Interviewer: Which surface of this nuclease from Aureimonas ureilytica does the binder cover? Here are the sequences.

Target: MLATVTAQAVAAPTTGRVAWVIDGDTFRLASGERIRLAGIDAPESRKDQARCAEEIALGRDATRRAIELLKNQVVTFERVGRSYERTVARVTLNGRDVGQQFIAEGIARPWPPHRPKPDWCSGAVAPSE

Starting binder: QEDDFDEHIRIYELVVAYLNNGGDPAEIEQLPPEVRAYLKEYLQNARENRREERDEEDEEEEQ

A model of the two together, with the target as the first chain:
């Protein structure tokens, strides 16, 4: 039985055009494949998922930036896992890792496997505390 | 194509504003077609994010 990985390009296509950005760490390729950026977390834009107003504002900034950077660009990516119906991948654009670029810009934070999700509300006022 | 990502940002902002102002996802048919498509993808992605977070929290029971 052969592994699912082959020496042929057909088994693991590594390029694709970004057709639709969904949020700061997830986008859909023109092929229909949805990519979740590996090892990072972007803040949430929805009130019922974000933990504070600051996170909502950061999430909107992150999504806007991801659209500006990625929309209609051809990216290189390496599939490293699955997140439900999404492919987890390391993504490169113009020789730069997109996830690391987002971390450097402050619109994403590292979230390695088996670690708690980053808290985008550090320093936020919490009356119950 | 600059007109493409400006429209994409507009659709994103419309969807987030709709949901954040109490918009009912069950009334999705009243939205323009491109906005409806984006809303469906956005909600599916949000469910998957919530499952990711819950899976990691289950591994962090010792808190």
């Amino acid at each position: 039985m052969l592994a699912t990985v082959t020496a042929q390009a057909v088994a693991a296509p590594t390029t694709g055009r970004v057709a639709w950005v969904i949020d700061g760490d997830t986008f859909r390729l023109a092929s229909g494949e949805r990519i979740r950026l590996a090892g990072i977390d972007a803040p949430e834009s929805r009130k019922d998922q974000a933990r504070c107003a600051e996170e909502i504002a950061l999430g909107r900034d992150a999504t806007r930036r991801a659209i500006e950077l990625l929309k209609n660009q051809v990216v290189t990516f390496e599939r490293v896992g699955r997140s439900y119906e999404r492919t987890v991948a390391r993504v490169t654009l113009n020789g730069r890792d997109v996830g690391q670029q987002f971390i450097a810009e402050g619109i994403a934070r590292p979230w390695p496997p088996h670690r708690p999700k980053p808290d985008w509300c550090s320093g936020a006022v919490a009356p119950s505390e | 194509q600059e007109d493409d990502f400006d429209e994409h940002i507009r659709i994103y902002e419309l969807v987030v504003a709709y949901l954040n102002n109490g918009g009912d996802p069950a009334e999705i048919e009243q939205l323009p077609p491109e906005v409806r498509a984006y809303l469906k993808e956005y909600l599916q992605n949000a469910r998957e994010n919530r499952r990711e977070e819950r899976d990691e929290e289950d591994e962090e029971e010792e808190q």

Designer: A stretch of strands, loops and one helix, rich in arginine, with exposed Trp20, Ile22, Tyr84 and Trp111. The binder lays two helices across it. Every structure and binding effect here is computed, not measured. Substitutions always change the binder, and the partners we name belong to the target.

Interviewer: The first step is p.Tyr38Met with p.Glu56Asp. Tyr38 rests on Trp20 and Ile22 and hydrogen-bonds to the target's backbone; Glu56 touches Trp111 and bonds to the His114 backbone. Is predicted binding stronger or weaker?

Designer: Neither, so the starting design stays. Met38 keeps only Ile22, and Asp56 hardly reaches the target. Those hydrogen bonds seem dispensable.

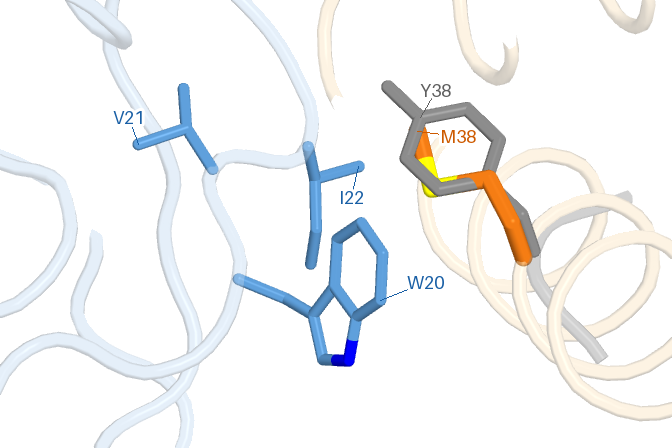
p.Tyr38Met beside Trp20, Val21 and Ile22, with the old side chain gray, the new one orange and target residues blue. In every panel, a dashed line is a polar contact in that particular model; the description keeps to bonds found in a majority of the models.

Interviewer: Take p.His8Gln and p.Asp55Gly. His8 lies against Trp20, Val21 and Ile67, bonding to the Val21 backbone; Asp55 bonds to Tyr84. Do they favour or disfavour binding?

Designer: They do neither in the prediction, and are dropped. Gln8 reproduces the histidine's contacts. Gly55 loses Tyr84, apparently at little cost.

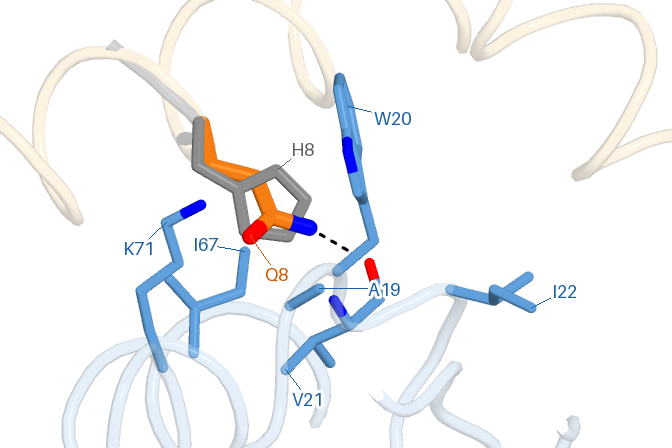
p.His8Gln near target Trp20, Val21 and Ile67.

Interviewer: Glu52 forms salt bridges with Arg36 and Arg86, and Glu53 leans on Lys117. Would p.Glu52Gln with p.Glu53Arg bind any differently?

Designer: No, essentially no differently, as modelled, so neither is kept. Gln52 loses its bridges while Arg53 gains one to Glu44, despite nearby Lys117. The changes may offset each other.

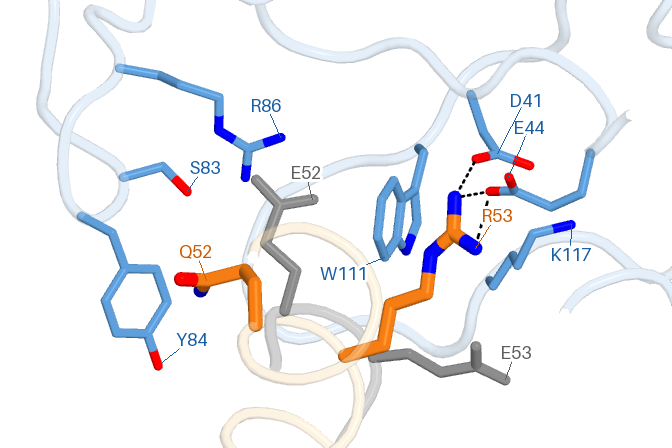
p.Glu52Gln and p.Glu53Arg near target Glu44, Arg86 and Lys117.

Interviewer: Now p.Leu43Asn, p.Glu56Tyr and p.Glu60Ala. Leu43 grazes Arg46, Glu56 meets Trp111 and His114, and Glu60 brushes Pro116. Stronger or weaker?

Designer: Stronger, by prediction, and this becomes the best design so far. Asn43 hydrogen-bonds to Arg46, Tyr56 lies against Trp111 and Pro113, and Ala60 stays marginal. An amide plausibly suits arginine better than leucine does, but no substitution is isolated.

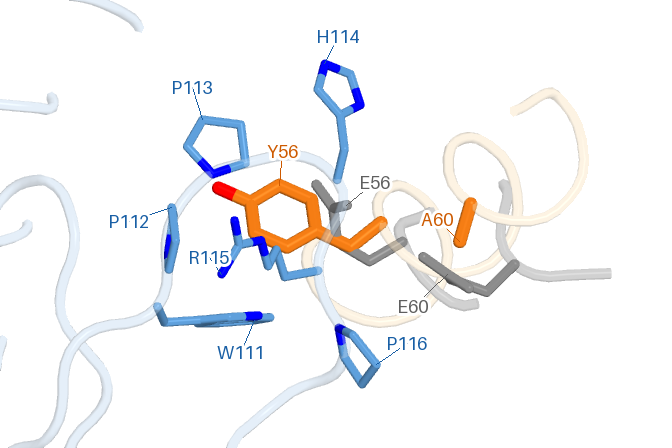
p.Glu56Tyr and p.Glu60Ala along the target loop from Trp111 to Pro116.

Interviewer: Comment on p.Tyr38Arg with p.Glu41Arg. Tyr38 covers Trp20 and Ile22; Glu41 touches Ile22 and pairs with Arg28.

Designer: They heavily disfavour predicted binding and are discarded. No reliable bound arrangement emerges, so new contacts can't be read. Positive charge on a hydrophobic patch and opposite Arg28 is a likely cause.

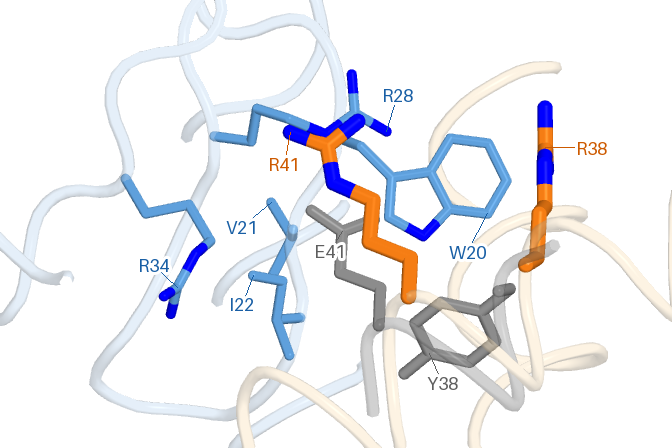
p.Glu41Arg and p.Tyr38Arg, laid onto the earlier pose, near target Trp20, Ile22 and Arg28.

Interviewer: Would p.Asn43Val, p.Glu48Leu and p.Asn49Tyr change binding? Asn43 bonds to Arg46, Glu48 bridges Arg34 and Arg86, and Asn49 bonds to Arg86.

Designer: Yes, the variant is expected to bind far more weakly, and is dropped. Val43 only skims Arg46, Leu48 retains nonpolar contact with Tyr84 and Arg86, and Tyr49 turns toward Glu44 and Lys117. Stripping polar partners from these arginines probably hurts.

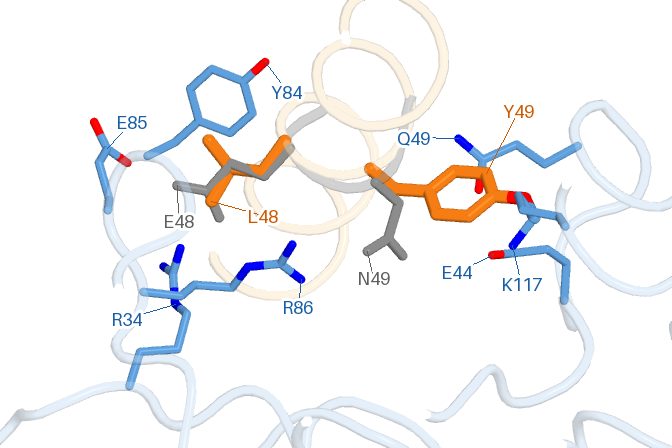
p.Glu48Leu and p.Asn49Tyr near target Arg34, Glu44, Arg86 and Lys117.

Interviewer: Next come p.Phe5Val, p.Tyr38Phe, p.Arg50Ala and p.Asp58Pro. Phe5 touches Ile67, Glu68 and Lys71, Tyr38 covers Trp20 and Ile22, Arg50 bonds to the Asp48 backbone, and Asp58 has no lasting partner. Weaker or stronger?

Designer: Stronger, in the calculation, and all are carried forward. Val5 keeps Glu68 and Lys71, Phe38 keeps the ring's packing, Ala50 grazes Gln49, and Pro58 stays free. The contacts don't explain the gain, though removing an arginine near a positive surface may help.

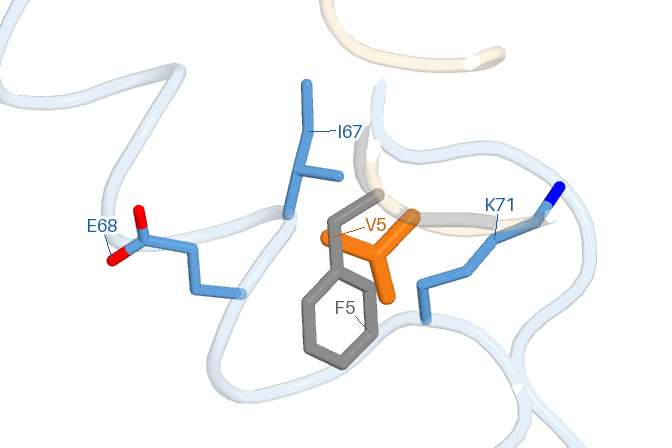
p.Phe5Val beside target Ile67, Glu68 and Lys71.

Interviewer: Do p.Asp3Val, p.His8Gln and p.Glu62Gln favour binding? Asp3 and Glu62 lack steady partners; His8 sits among Trp20, Val21, Ile67 and Lys71.

Designer: They are predicted neither to favour nor to disfavour it, and aren't retained. Val3 reaches Trp20 and Lys71 as the binder's Asp4 loses its bond to Asn72. Gln62 stays free, and Gln8 again mimics histidine.

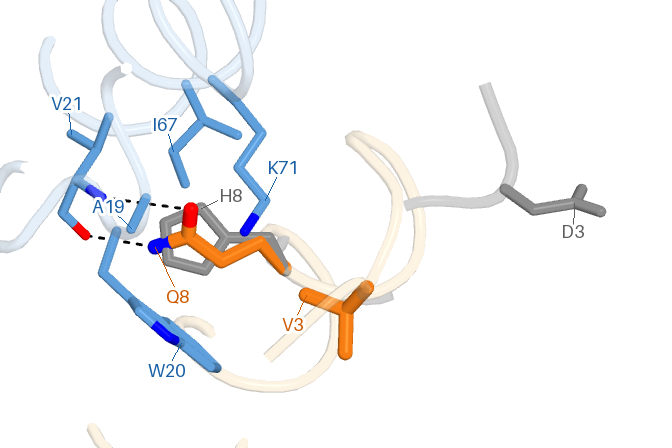
p.His8Gln and p.Asp3Val near target Trp20, Val21 and Lys71.

Interviewer: Ala46 touches Arg46 and Gln49, Glu48 bridges Arg34 and Arg86, and Tyr56 lies along the Trp111 loop. Would p.Ala46Gly, p.Glu48Asp and p.Tyr56Glu make a difference?

Designer: Essentially none in predicted binding, so nothing is adopted. Gly46 keeps a backbone bond to Gln49, Asp48 still bridges Arg34, and Glu56 bonds to the loop's backbone. Each seems to preserve enough of its role.

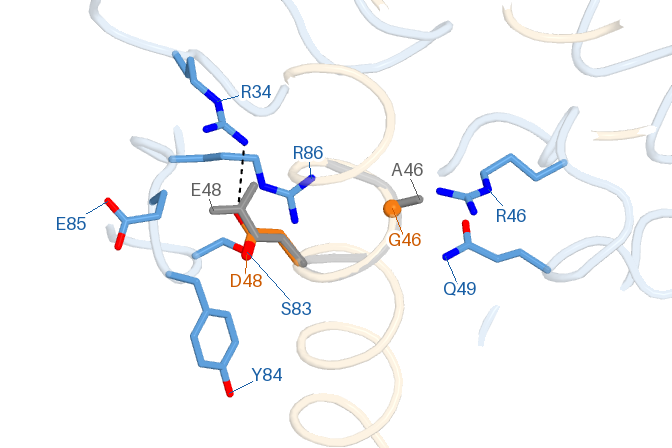
p.Glu48Asp and p.Ala46Gly near target Arg34, Arg46, Gln49 and Arg86.

Interviewer: Consider p.Gln1His, p.Ile11Leu, p.Asn49Val and p.Arg51Lys. Gln1 grazes Asn72, Ile11 has no steady partner, Asn49 bonds to Asp23 and Arg86, and Arg51 rests on Tyr84. Stronger or weaker?

Designer: Weaker, as computed, and they are set aside. The binder shifts. His1 and Leu11 add nothing, Val49 touches Ile22, Thr26 and Arg86 without hydrogen bonds, and Lys51 leaves Tyr84. Either of those losses could matter.

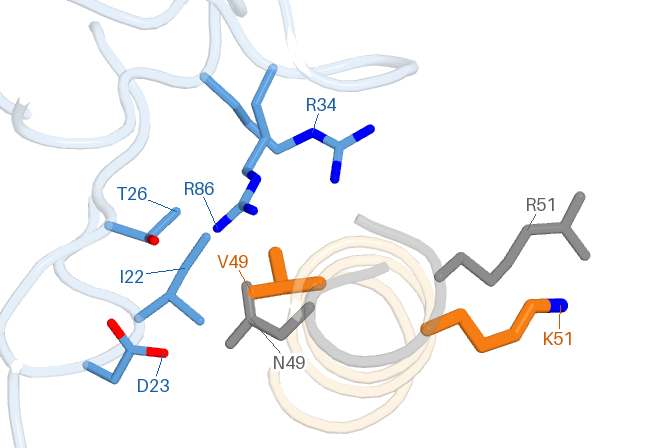
p.Asn49Val and p.Arg51Lys near target Ile22, Asp23 and Arg86, with the old binder laid onto the new pose.

Interviewer: Comment on p.His8Glu, p.Ile9Val, p.Glu13Val and p.Val16Phe. His8 occupies its site by Trp20, Ile9 touches Arg64 and Ile67, Glu13 bridges Arg60 and Arg64, and Val16 meets Ser45 and Arg60.

Designer: They sharply disfavour modelled binding and are dropped. The binder moves. Val9 and Phe16 keep their partners, but Glu8 holds only Lys71 and Val13 loses contact. Uncovering Trp20 and breaking the arginine bridges are both plausible causes.

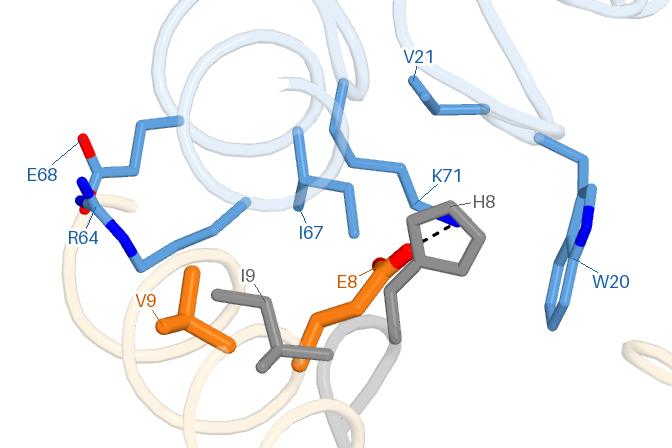
p.His8Glu and p.Ile9Val near target Trp20, Arg64, Ile67 and Lys71.

Interviewer: Would p.Glu41His, p.Arg51His and p.Glu52Val alter binding? Glu41 pairs with Arg28, Arg51 rests on Tyr84, and Glu52 bridges Arg36 and Arg86.

Designer: Yes, the prediction is weaker, so they go no further. The pose changes, His41 offers Arg28 a hydrogen bond instead of a salt bridge, His51 leaves Tyr84, and Val52 scarcely touches it. Removing both acids may cost, although Gln52 was tolerated earlier.

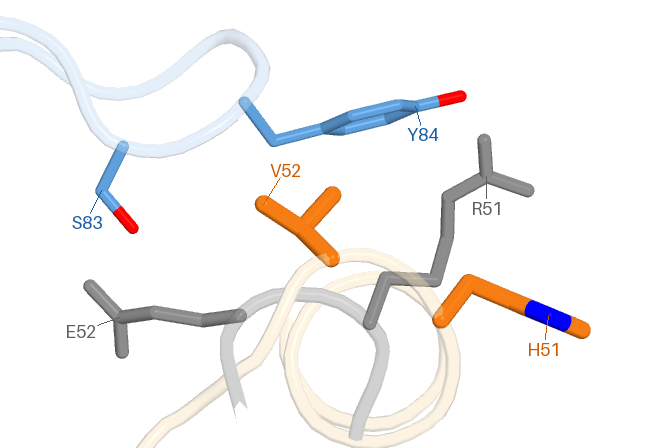
p.Glu52Val and p.Arg51His near target Ser83 and Tyr84, with the old binder laid onto the new pose.

Interviewer: Then p.Val16Ser, p.Asn45Tyr and p.Glu52Gln. Val16 meets Ser45 and Arg60, Asn45 bonds to Asp23 and Arg86, and Glu52 has its arginine bridges. Weaker or stronger?

Designer: Far weaker, by prediction, and none is kept. Ser16 nearly loses contact, Tyr45 keeps the asparagine's bonds, and Gln52 bonds to Arg86. The binder's Glu48 loses some contacts, so the bulky ring may crowd that site; lost packing at position 16 could contribute.

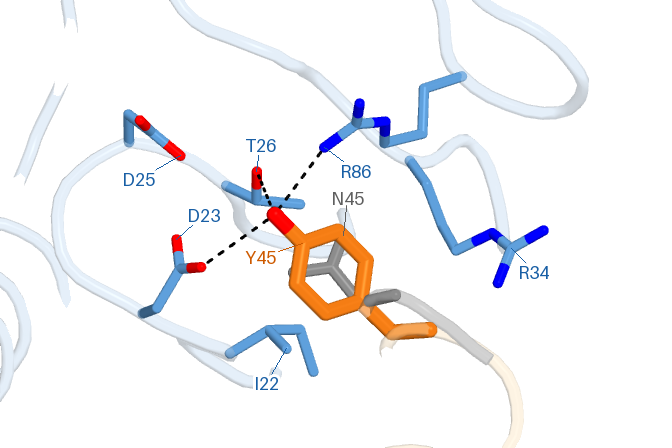
p.Asn45Tyr among target Ile22, Asp23, Thr26 and Arg86.

Interviewer: Does p.Asp3Val with p.Glu48Asp favour or disfavour binding? Asp3 is free, while Glu48 bridges Arg34 and Arg86 and bonds to the Glu85 backbone.

Designer: It does neither in the model, and the best design so far stands. Val3 touches Trp20. Asp48 keeps the backbone bond without the bridges, suggesting that an acid here needn't pair directly.

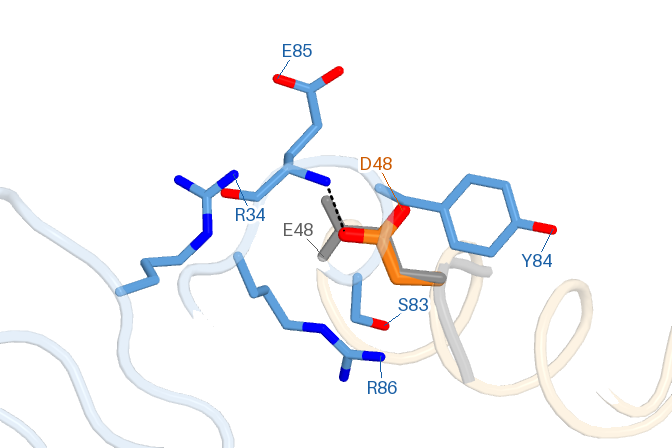
p.Glu48Asp near target Arg34, Tyr84, Glu85 and Arg86.

Interviewer: Tyr42 lies against Arg46, and Asp55 bonds to Tyr84. Would p.Tyr42Arg with p.Asp55Asn bind differently?

Designer: Yes, more weakly, the calculation says, so both are dropped. Asn55 keeps its bond. Arg42 bonds to Ile22 and Ser45 but brings positive charge close to Arg46, and that repulsion probably outweighs the new bonds.

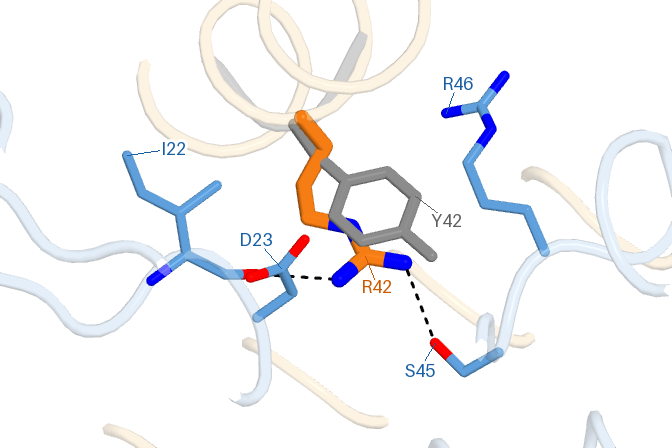
p.Tyr42Arg near target Ile22, Ser45 and Arg46.

Interviewer: What about p.Ile11Phe, p.Asn45Lys and p.Glu57Ile? Ile11 and Glu57 lack steady partners; Asn45 bonds to Asp23 and Arg86. Stronger or weaker?

Designer: Neither, as predicted, and they aren't adopted. Phe11 and Ile57 remain free. The binder shifts, placing Lys45 against Trp20 and the like-charged Arg28. The contacts don't explain why that is tolerated.

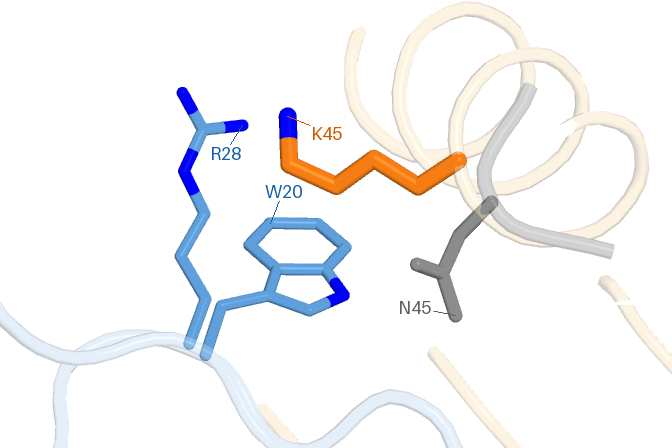
p.Asn45Lys near target Trp20 and Arg28, with the old binder laid onto the new pose.

Interviewer: Comment on p.Phe38Asp, p.Gln44Met and p.Glu48Asp. Phe38 covers Trp20 and Ile22, Gln44 brushes Arg34 and Glu85, and Glu48 bridges Arg34 and Arg86.

Designer: They greatly disfavour predicted binding and are discarded. Asp38 loses Ile22, Met44 stays peripheral, and Asp48 loses the bridges. Since Asp48 was tolerated before, charge on the hydrophobic patch is the likeliest cause.

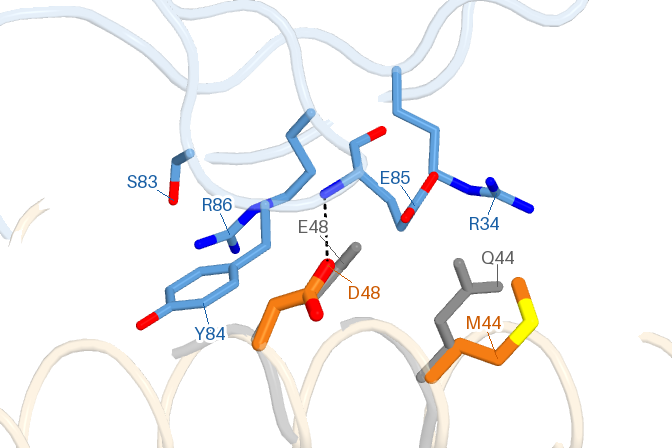
p.Glu48Asp and p.Gln44Met near target Arg34, Tyr84, Glu85 and Arg86.

Interviewer: Would p.Glu13Val with p.Ala46Leu change binding? Glu13 bridges Arg60 and Arg64; Ala46 sits against Arg46, its backbone bonded to Gln49.

Designer: Yes, it is modelled as far weaker, and neither is kept. Val13 merely grazes Arg64, and Leu46 loses the Gln49 bond. Both variants with Val13 fare badly, which points to those bridges, though leucine may also be too large for its site.

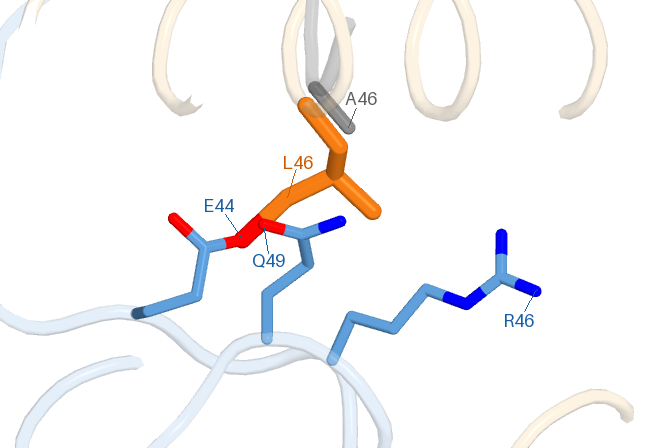
p.Ala46Leu near target Glu44, Arg46 and Gln49.

Interviewer: Take p.Tyr42Trp and p.Tyr56Glu. Tyr42 lies against Arg46, and Tyr56 along the Trp111 loop. Weaker or stronger?

Designer: Stronger, by prediction, and both are carried forward. Trp42 spans Ile22 and Arg46, while Glu56 touches Trp111 and bonds to the His114 backbone. Glu56 appeared earlier in a neutral step, so the larger ring probably helps, though it isn't isolated.

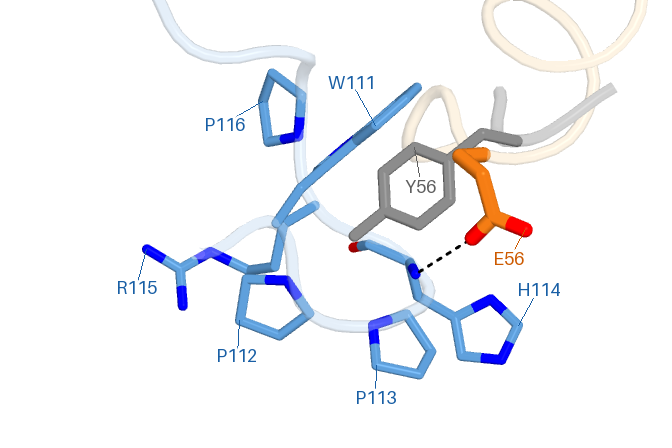
p.Tyr56Glu beside target Trp111 and His114.

Interviewer: Which design is best overall?

Designer: That one, with a confidently modelled interface and far stronger predicted binding than the start. It carries p.Phe5Val, p.Tyr38Phe, p.Tyr42Trp, p.Leu43Asn, p.Arg50Ala, p.Asp58Pro and p.Glu60Ala, with position 56 back to glutamate.

Final binder: QEDDVDEHIRIYELVVAYLNNGGDPAEIEQLPPEVRAFLKEWNQNARENAREERDEEPEAEEQ

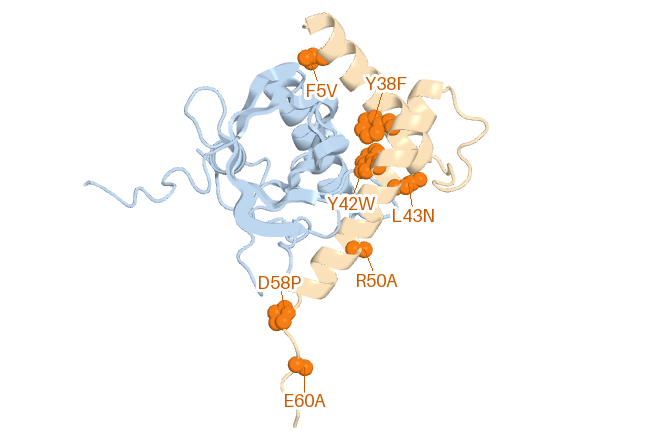
The final complex, with the target pale blue, the binder pale orange and side chains that differ from the start as orange spheres.

Interviewer: What does this target want from a binder?

Designer: The predictions favour hydrophobic cover for Trp20 and Ile22, with polar partners for the surrounding arginines. On the binder, that means phenylalanine, tyrosine or methionine at 38, a large aromatic at 42, and histidine or glutamine at 8. They favour acids at 13, facing Arg60 and Arg64, at 41, facing Arg28, and at 48 and 52, near Arg86, though 52 can tolerate glutamine. Asparagine suits 43, 45 and 49, arginine suits 51, and 46 seems best kept small.

They argue against charge at 38, arginine at 41 or 42, and hydrophobic replacements for the arginines' polar partners. Because the substitutions come in groups, each of these preferences remains an inference.